Ranking minibinder mutants against a four helix bundle protein

The target is a four helix bundle protein from the Bacteroidota/Chlorobiota group.

Target sequence: MKNYKELKVWQRGLEIVAATYELVRLLPREETYGLRSQMTRAAVSIPSNIAEGSSRTSEKEYRHFLEIALGSCFELDTQLIVAIQTQLLTLPTGCLLPGLLEEEIKMLHGFISRLTMNEKGVA

Starting binder: MNDLEVVRIVLIALLPEIHELGGDFSENMGKQYFYLMEQMNKVDKEKIKTPEQLKKFLTKVGTERLEKLKAQQ

This is the structural model for those sequences.
Amino acid sequence: MKNYKELKVWQRGLEIVAATYELVRLLPREETYGLRSQMTRAAVSIPSNIAEGSSRTSEKEYRHFLEIALGSCFELDTQLIVAIQTQLLTLPTGCLLPGLLEEEIKMLHGFISRLTMNEKGVA
Amino acid sequence: MNDLEVVRIVLIALLPEIHELGGDFSENMGKQYFYLMEQMNKVDKEKIKTPEQLKKFLTKVGTERLEKLKAQQ
Repeated sequence: MKNYKELKVWQRGLEIVAATYELVRLLPREETYGLRSQMTRAAVSIPSNIAEGSSRTSEKEYRHFLEIALGSCFELDTQLIVAIQTQLLTLPTGCLLPGLLEEEIKMLHGFISRLTMNEKGVA
Repeated sequence: MNDLEVVRIVLIALLPEIHELGGDFSENMGKQYFYLMEQMNKVDKEKIKTPEQLKKFLTKVGTERLEKLKAQQ
């Protein structure tokens, strides 16, 4: 039995959280209860749902939580785009968040694909 | 523009339709994202060569999926 803390996808989720918290410090003070709150909530949702899914005995339920995590990646990615397009935020040189999100999305897609094949029946 | 950036643009354009689905919004968004990535991975590179062509294709198949899901509600 593998502890979710050993999963690369969960570990990358924590890196996304850390990078998001550092990035949102650059948002205007007016966004404390707006975009800043939404971005940190979306970021935390990623590893939280991976952990929740890993606790389930059903692979269908596991996939359900991974799909929520994937949706949270998109939410955070969209919120980042909005922040940049509205000039609330300028992405610092060397900011890791976009690359971390792309990697996480690819890992979640692969994970969900495996669970989807298992759900349709093991040959 | 890479293929994953095109998927993101299409998903943004489809947000109103995703919001209209019943159930959990994050889950519905994740399922649609996964579907678009699957469709992107199946694309015939001989027929779809530009980001604009990929966007048109993904918008079409994404919209069709959402219409089917709404009909099932």

All structures and outcomes described here are model predictions, and none comes from an experiment.

Problem: Each mutant is built on and compared with the template, the best design so far, initially the starting binder. What does L11->W in binder helix 1 do?

Solution: The mutant ranks worse. L11 rests against target F74, whereas with tryptophan the binder cannot be placed confidently. The double ring may be too bulky for this spot.

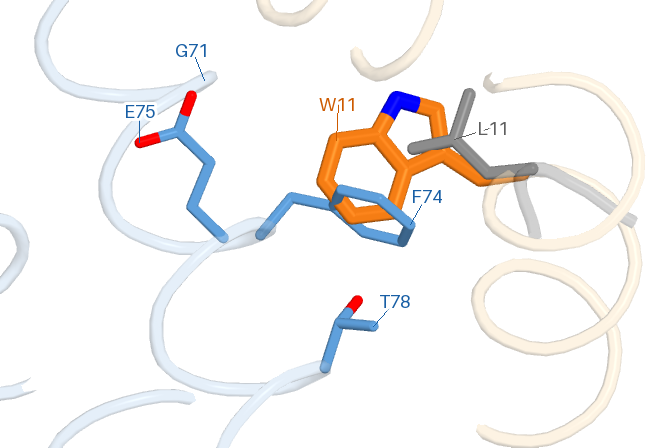
L11->W, overlaid on the template's pose near target G71, F74, E75 and T78, with the old side chain gray, the new one orange and target residues blue. In every panel, a dashed line is a polar contact in that particular model; the text follows the consensus of the predictions, so the two can differ.

Problem: How does I12->K, next along helix 1, fare?

Solution: It ranks worse. I12 also lies against target F74, and the lysine mutant has no reliable predicted pose. A charged group is probably a poor substitute for a hydrocarbon beside that ring.

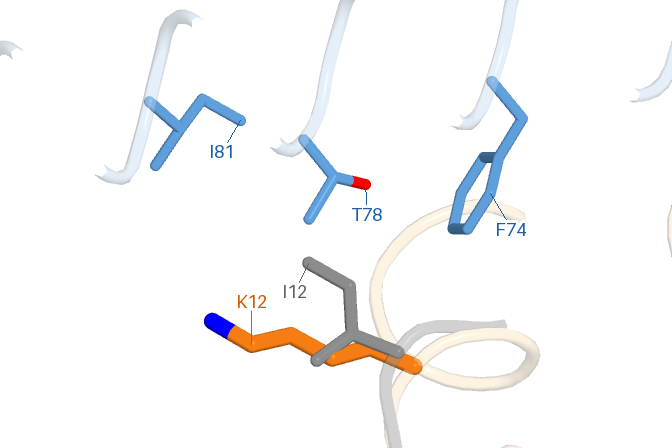
I12->K near target F74, T78 and I81.

Problem: What happens with E27->Y and G30->H together in helix 2?

Solution: The pair ranks worse. In the template, E27 hydrogen-bonds to target H64 and packs against H64 and I68, while G30 grazes target E67, L70 and G71. The mutant's placement is uncertain. Histidine may crowd the target helix, or tyrosine may forfeit the hydrogen bond, but the effects cannot be separated.

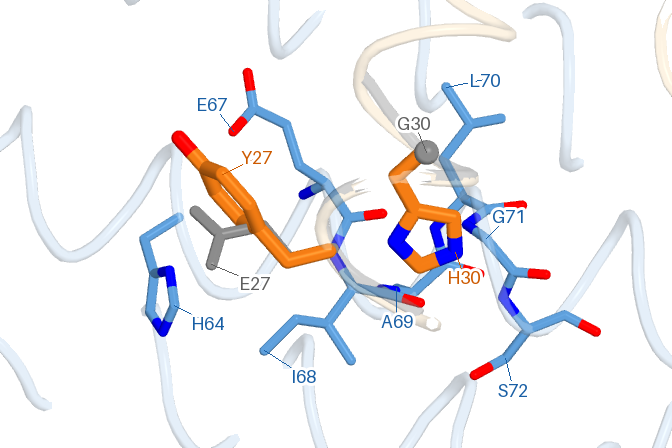
E27->Y and G30->H, overlaid on the template's pose near target H64, E67, I68, L70 and G71.

Problem: Where does Y33->M in helix 2 rank?

Solution: It ranks better and becomes the template. Both side chains contact target L70, F74 and I105. With the partners unchanged, a plausible reason is that flexible methionine fits this hydrophobic patch more comfortably than a rigid ring bearing a hydroxyl.

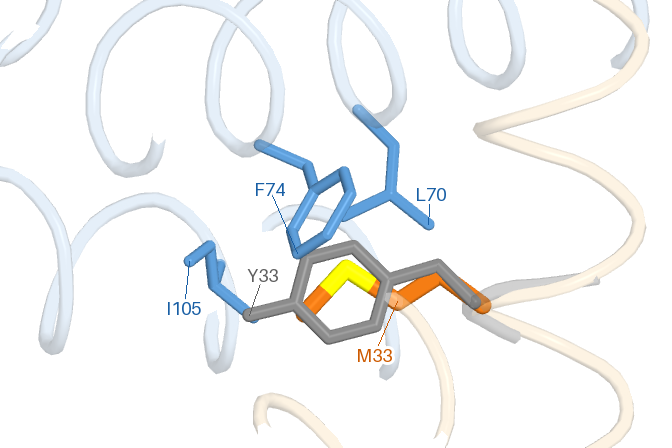
Y33->M near target L70, F74 and I105.

Problem: What about M37->G, one turn along helix 2?

Solution: This mutant ranks far worse. M37 covers target I105 and H109, and with glycine no dependable complex emerges. Removing the side chain probably leaves a gap, and glycine may also loosen the helix.

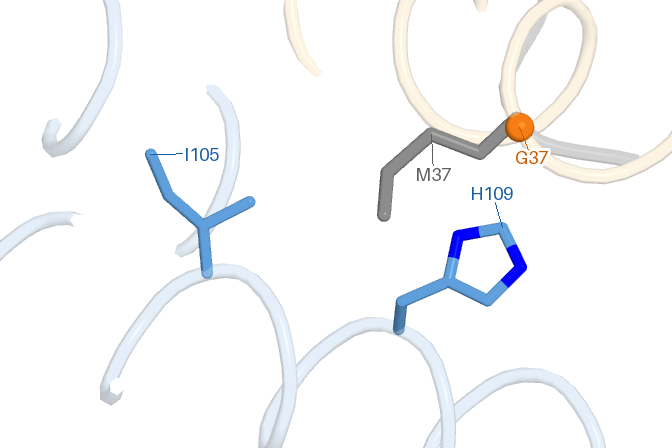
M37->G near target I105 and H109.

Problem: How does L4->F in helix 1 compare?

Solution: It ranks about the same, so L4 stays. Phenylalanine meets target E102 and I105 just as leucine does, and the ring apparently adds little.

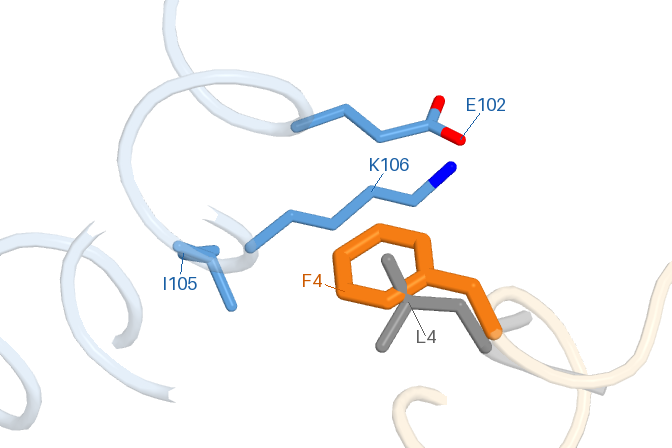
L4->F near target E102, I105 and K106.

Problem: What does S26->H in helix 2 do?

Solution: The ranking is essentially unchanged, and S26 is kept. Histidine preserves serine's hydrogen bond to target E75 and adds packing against it. Either polar side chain seems to suit this acidic partner.

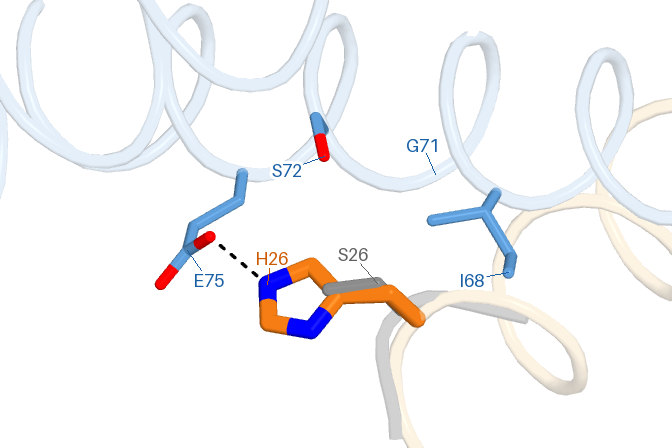
S26->H near target I68, G71, S72 and E75.

Problem: How does L11->M in helix 1 fare?

Solution: It ranks far better, and M11 joins the template. Like leucine, methionine leans on target F74, and elsewhere binder R8 gains packing against target D77. A slender, unbranched chain may settle against the ring in a way that neither leucine nor tryptophan can.

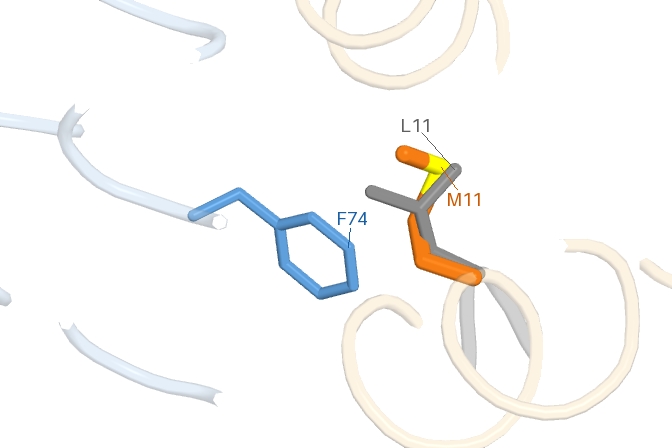
L11->M beside target F74.

Problem: What follows from L4->M in helix 1?

Solution: The mutant ranks about level with the template and is not kept. Leucine contacts target E102 and I105, while methionine only brushes I105, suggesting that this packing matters little.

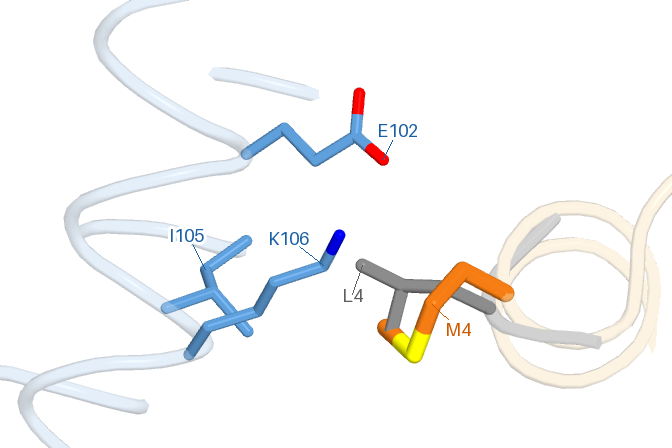
L4->M near target E102, I105 and K106.

Problem: What happens when I12->K in helix 1 accompanies M37->I in helix 2?

Solution: Together they rank far worse. Position 12 trades its packing on target F74 for glancing contact with F74, I81 and Q85. Position 37 keeps target H109 but loses I105. Both hydrophobic losses could contribute, and I12->K alone already ranks worse on an earlier template.

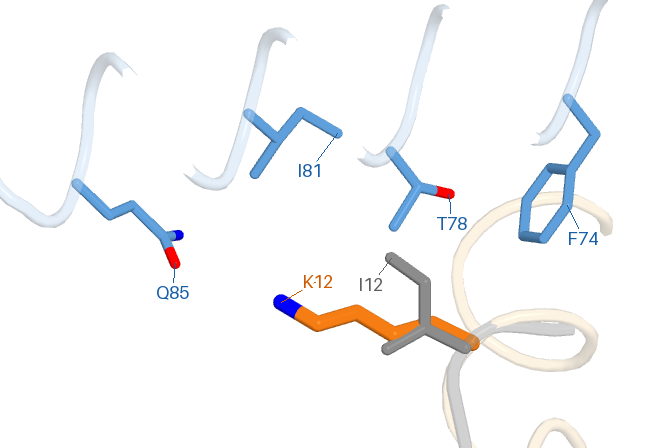
I12->K near target F74, T78, I81 and Q85.

Problem: How about M11->F in helix 1 with E27->S in helix 2?

Solution: This combination ranks far worse. The template sets M11 against target F74 and E27 against target H64 and I68, but the mutant yields no trustworthy arrangement. Phenylalanine may be too rigid, or serine too short to reach H64, and neither mutation is tested alone.

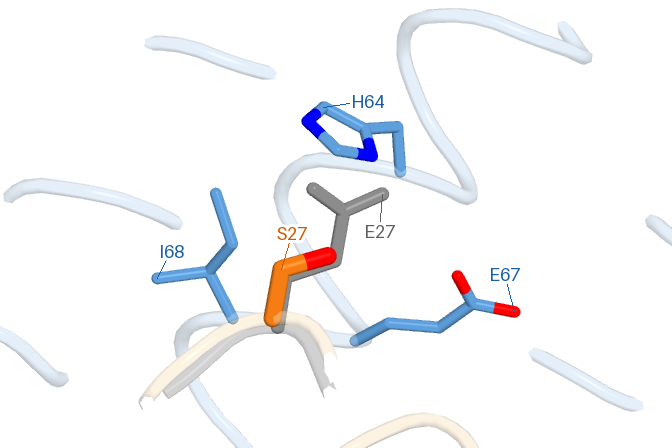
E27->S near target H64, E67 and I68.

Problem: Where does L4->M in helix 1 rank when combined with F25->I in helix 2?

Solution: The mutant ranks better, and both mutations enter the template. L4's packing on target E102 and I105 shrinks to a light touch on I105, position 25 only skims target E75 before and after, and binder R8 loses its packing on target D77. These contacts do not explain the gain. Since L4->M alone makes little difference, F25->I seems responsible, by itself or together with M4.

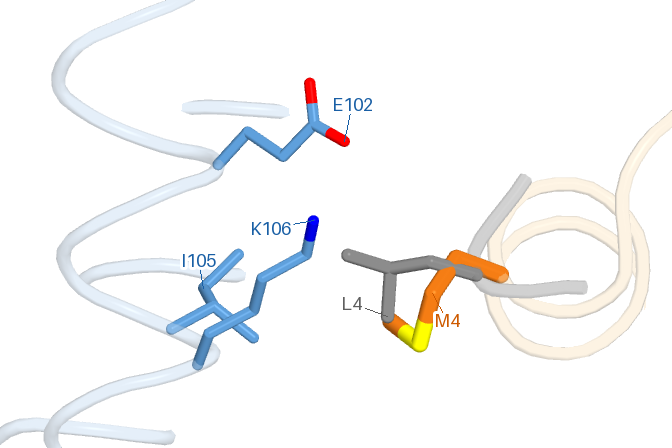
L4->M near target E102, I105 and K106.

Problem: What does L15->W in helix 1 do?

Solution: It ranks worse. Both residues pack against target F74. Elsewhere, binder S26 gains contact with target I68, while binder M29 loses its packing on target E75. The larger ring may nudge the interface out of its favored fit.

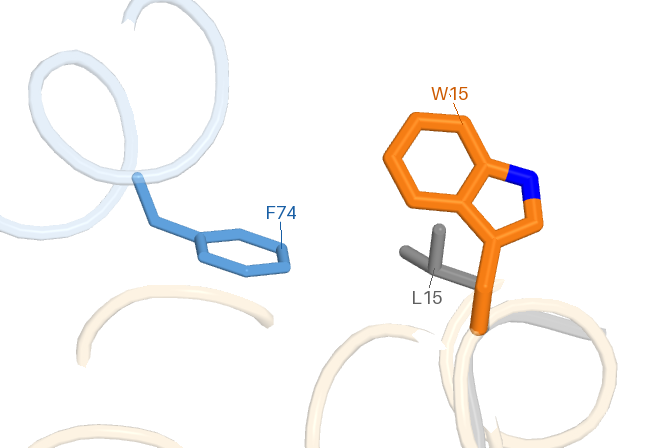
L15->W beside target F74.

Problem: How do L15->E in helix 1 and M33->Y in helix 2 fare together?

Solution: They rank about the same as the template, which stays. E15 retains only a trace of leucine's contact with target F74, while Y33 keeps methionine's target partners L70, F74 and I105. Binder I12 stops packing on target F74, and binder M37 gains target L70. That gain might offset the losses, but the contacts do not clearly explain why restoring tyrosine brings no net cost here.

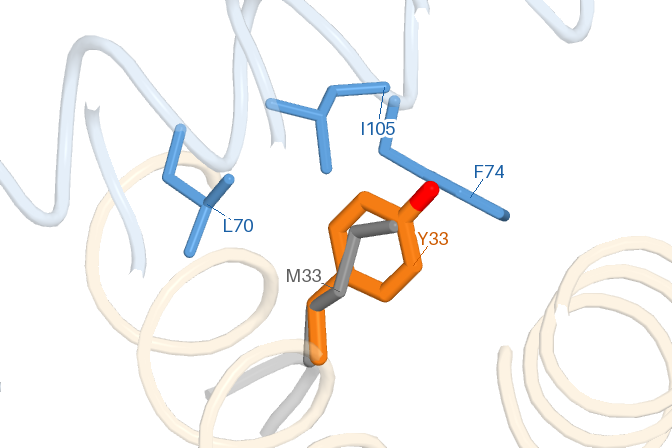
M33->Y near target L70, F74 and I105.

Problem: What about D24->L in a binder loop?

Solution: The ranking hardly moves, and D24 remains. Leucine packs against target I68, which aspartate scarcely reaches, but binder S26 loses its hydrogen bond to target E75. The two changes may cancel.

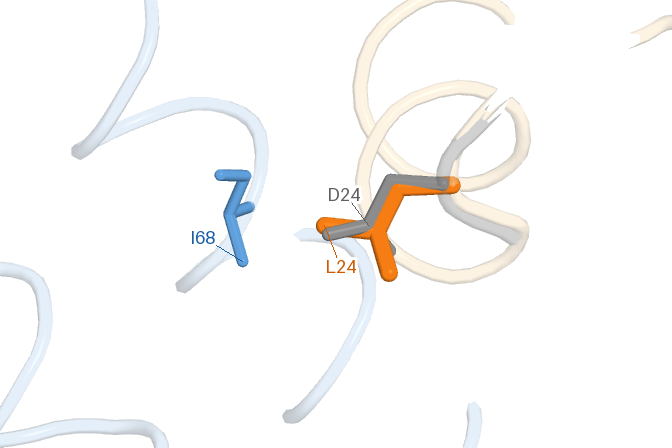
D24->L beside target I68.

Problem: What happens with E27->T and M33->R, both in helix 2?

Solution: The mutant ranks far worse. In the template, E27 hydrogen-bonds to target H64 and M33 sits on target L70, F74 and I105, whereas the mutant has no convincing pose. Arginine would bring charge into a hydrophobic patch and threonine may fall short of H64, so either could be responsible.

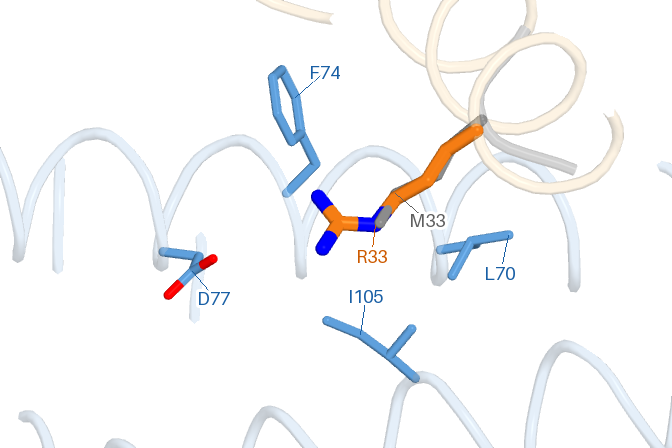
M33->R near target L70, F74, D77 and I105.

The best design overall carries L4->M, L11->M, F25->I and Y33->M. It ranks far better than the starting binder, and its interface is predicted with confidence.

Final binder: MNDMEVVRIVMIALLPEIHELGGDISENMGKQMFYLMEQMNKVDKEKIKTPEQLKKFLTKVGTERLEKLKAQQ

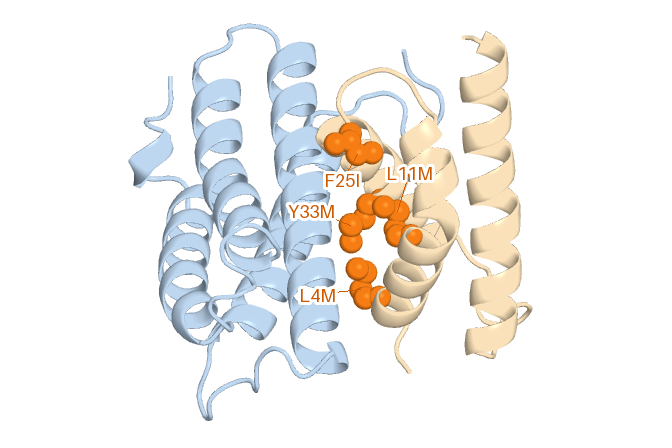
The final complex, with the target pale blue, the binder pale orange and the side chains that differ from the start as orange spheres.

For this target, the predictions favor hydrophobic side chains around its F74, L70 and I105. Binder M11, I12, L15, M29 and M33 all meet F74, while binder M37 spans target I105 and H109. Flexible methionine does best among the residues tried at binder positions 11 and 37, and it outranks tyrosine at 33 when compared alone. Isoleucine at 25 is favored alongside M4, despite little contact.

Around this core, the favored design keeps hydrogen bonds from binder S26 to target E75 and from binder E27 to target H64. Every mutant replacing E27 ranks worse, though each carries a second mutation. Binder R8 forms a salt bridge with target D77, binder F34 packs against target H109, I112 and S113, and binder E38 hydrogen-bonds to target H109 and S113, but no mutant tests these three.

Binder positions 4, 24 and 26 tolerate the substitutions tried. The predictions favor avoiding tryptophan at 11 or 15, lysine at 12 and glycine at 37. On the weaker evidence of paired mutations, they also disfavor phenylalanine at 11, histidine at 30, arginine at 33 and isoleucine at 37.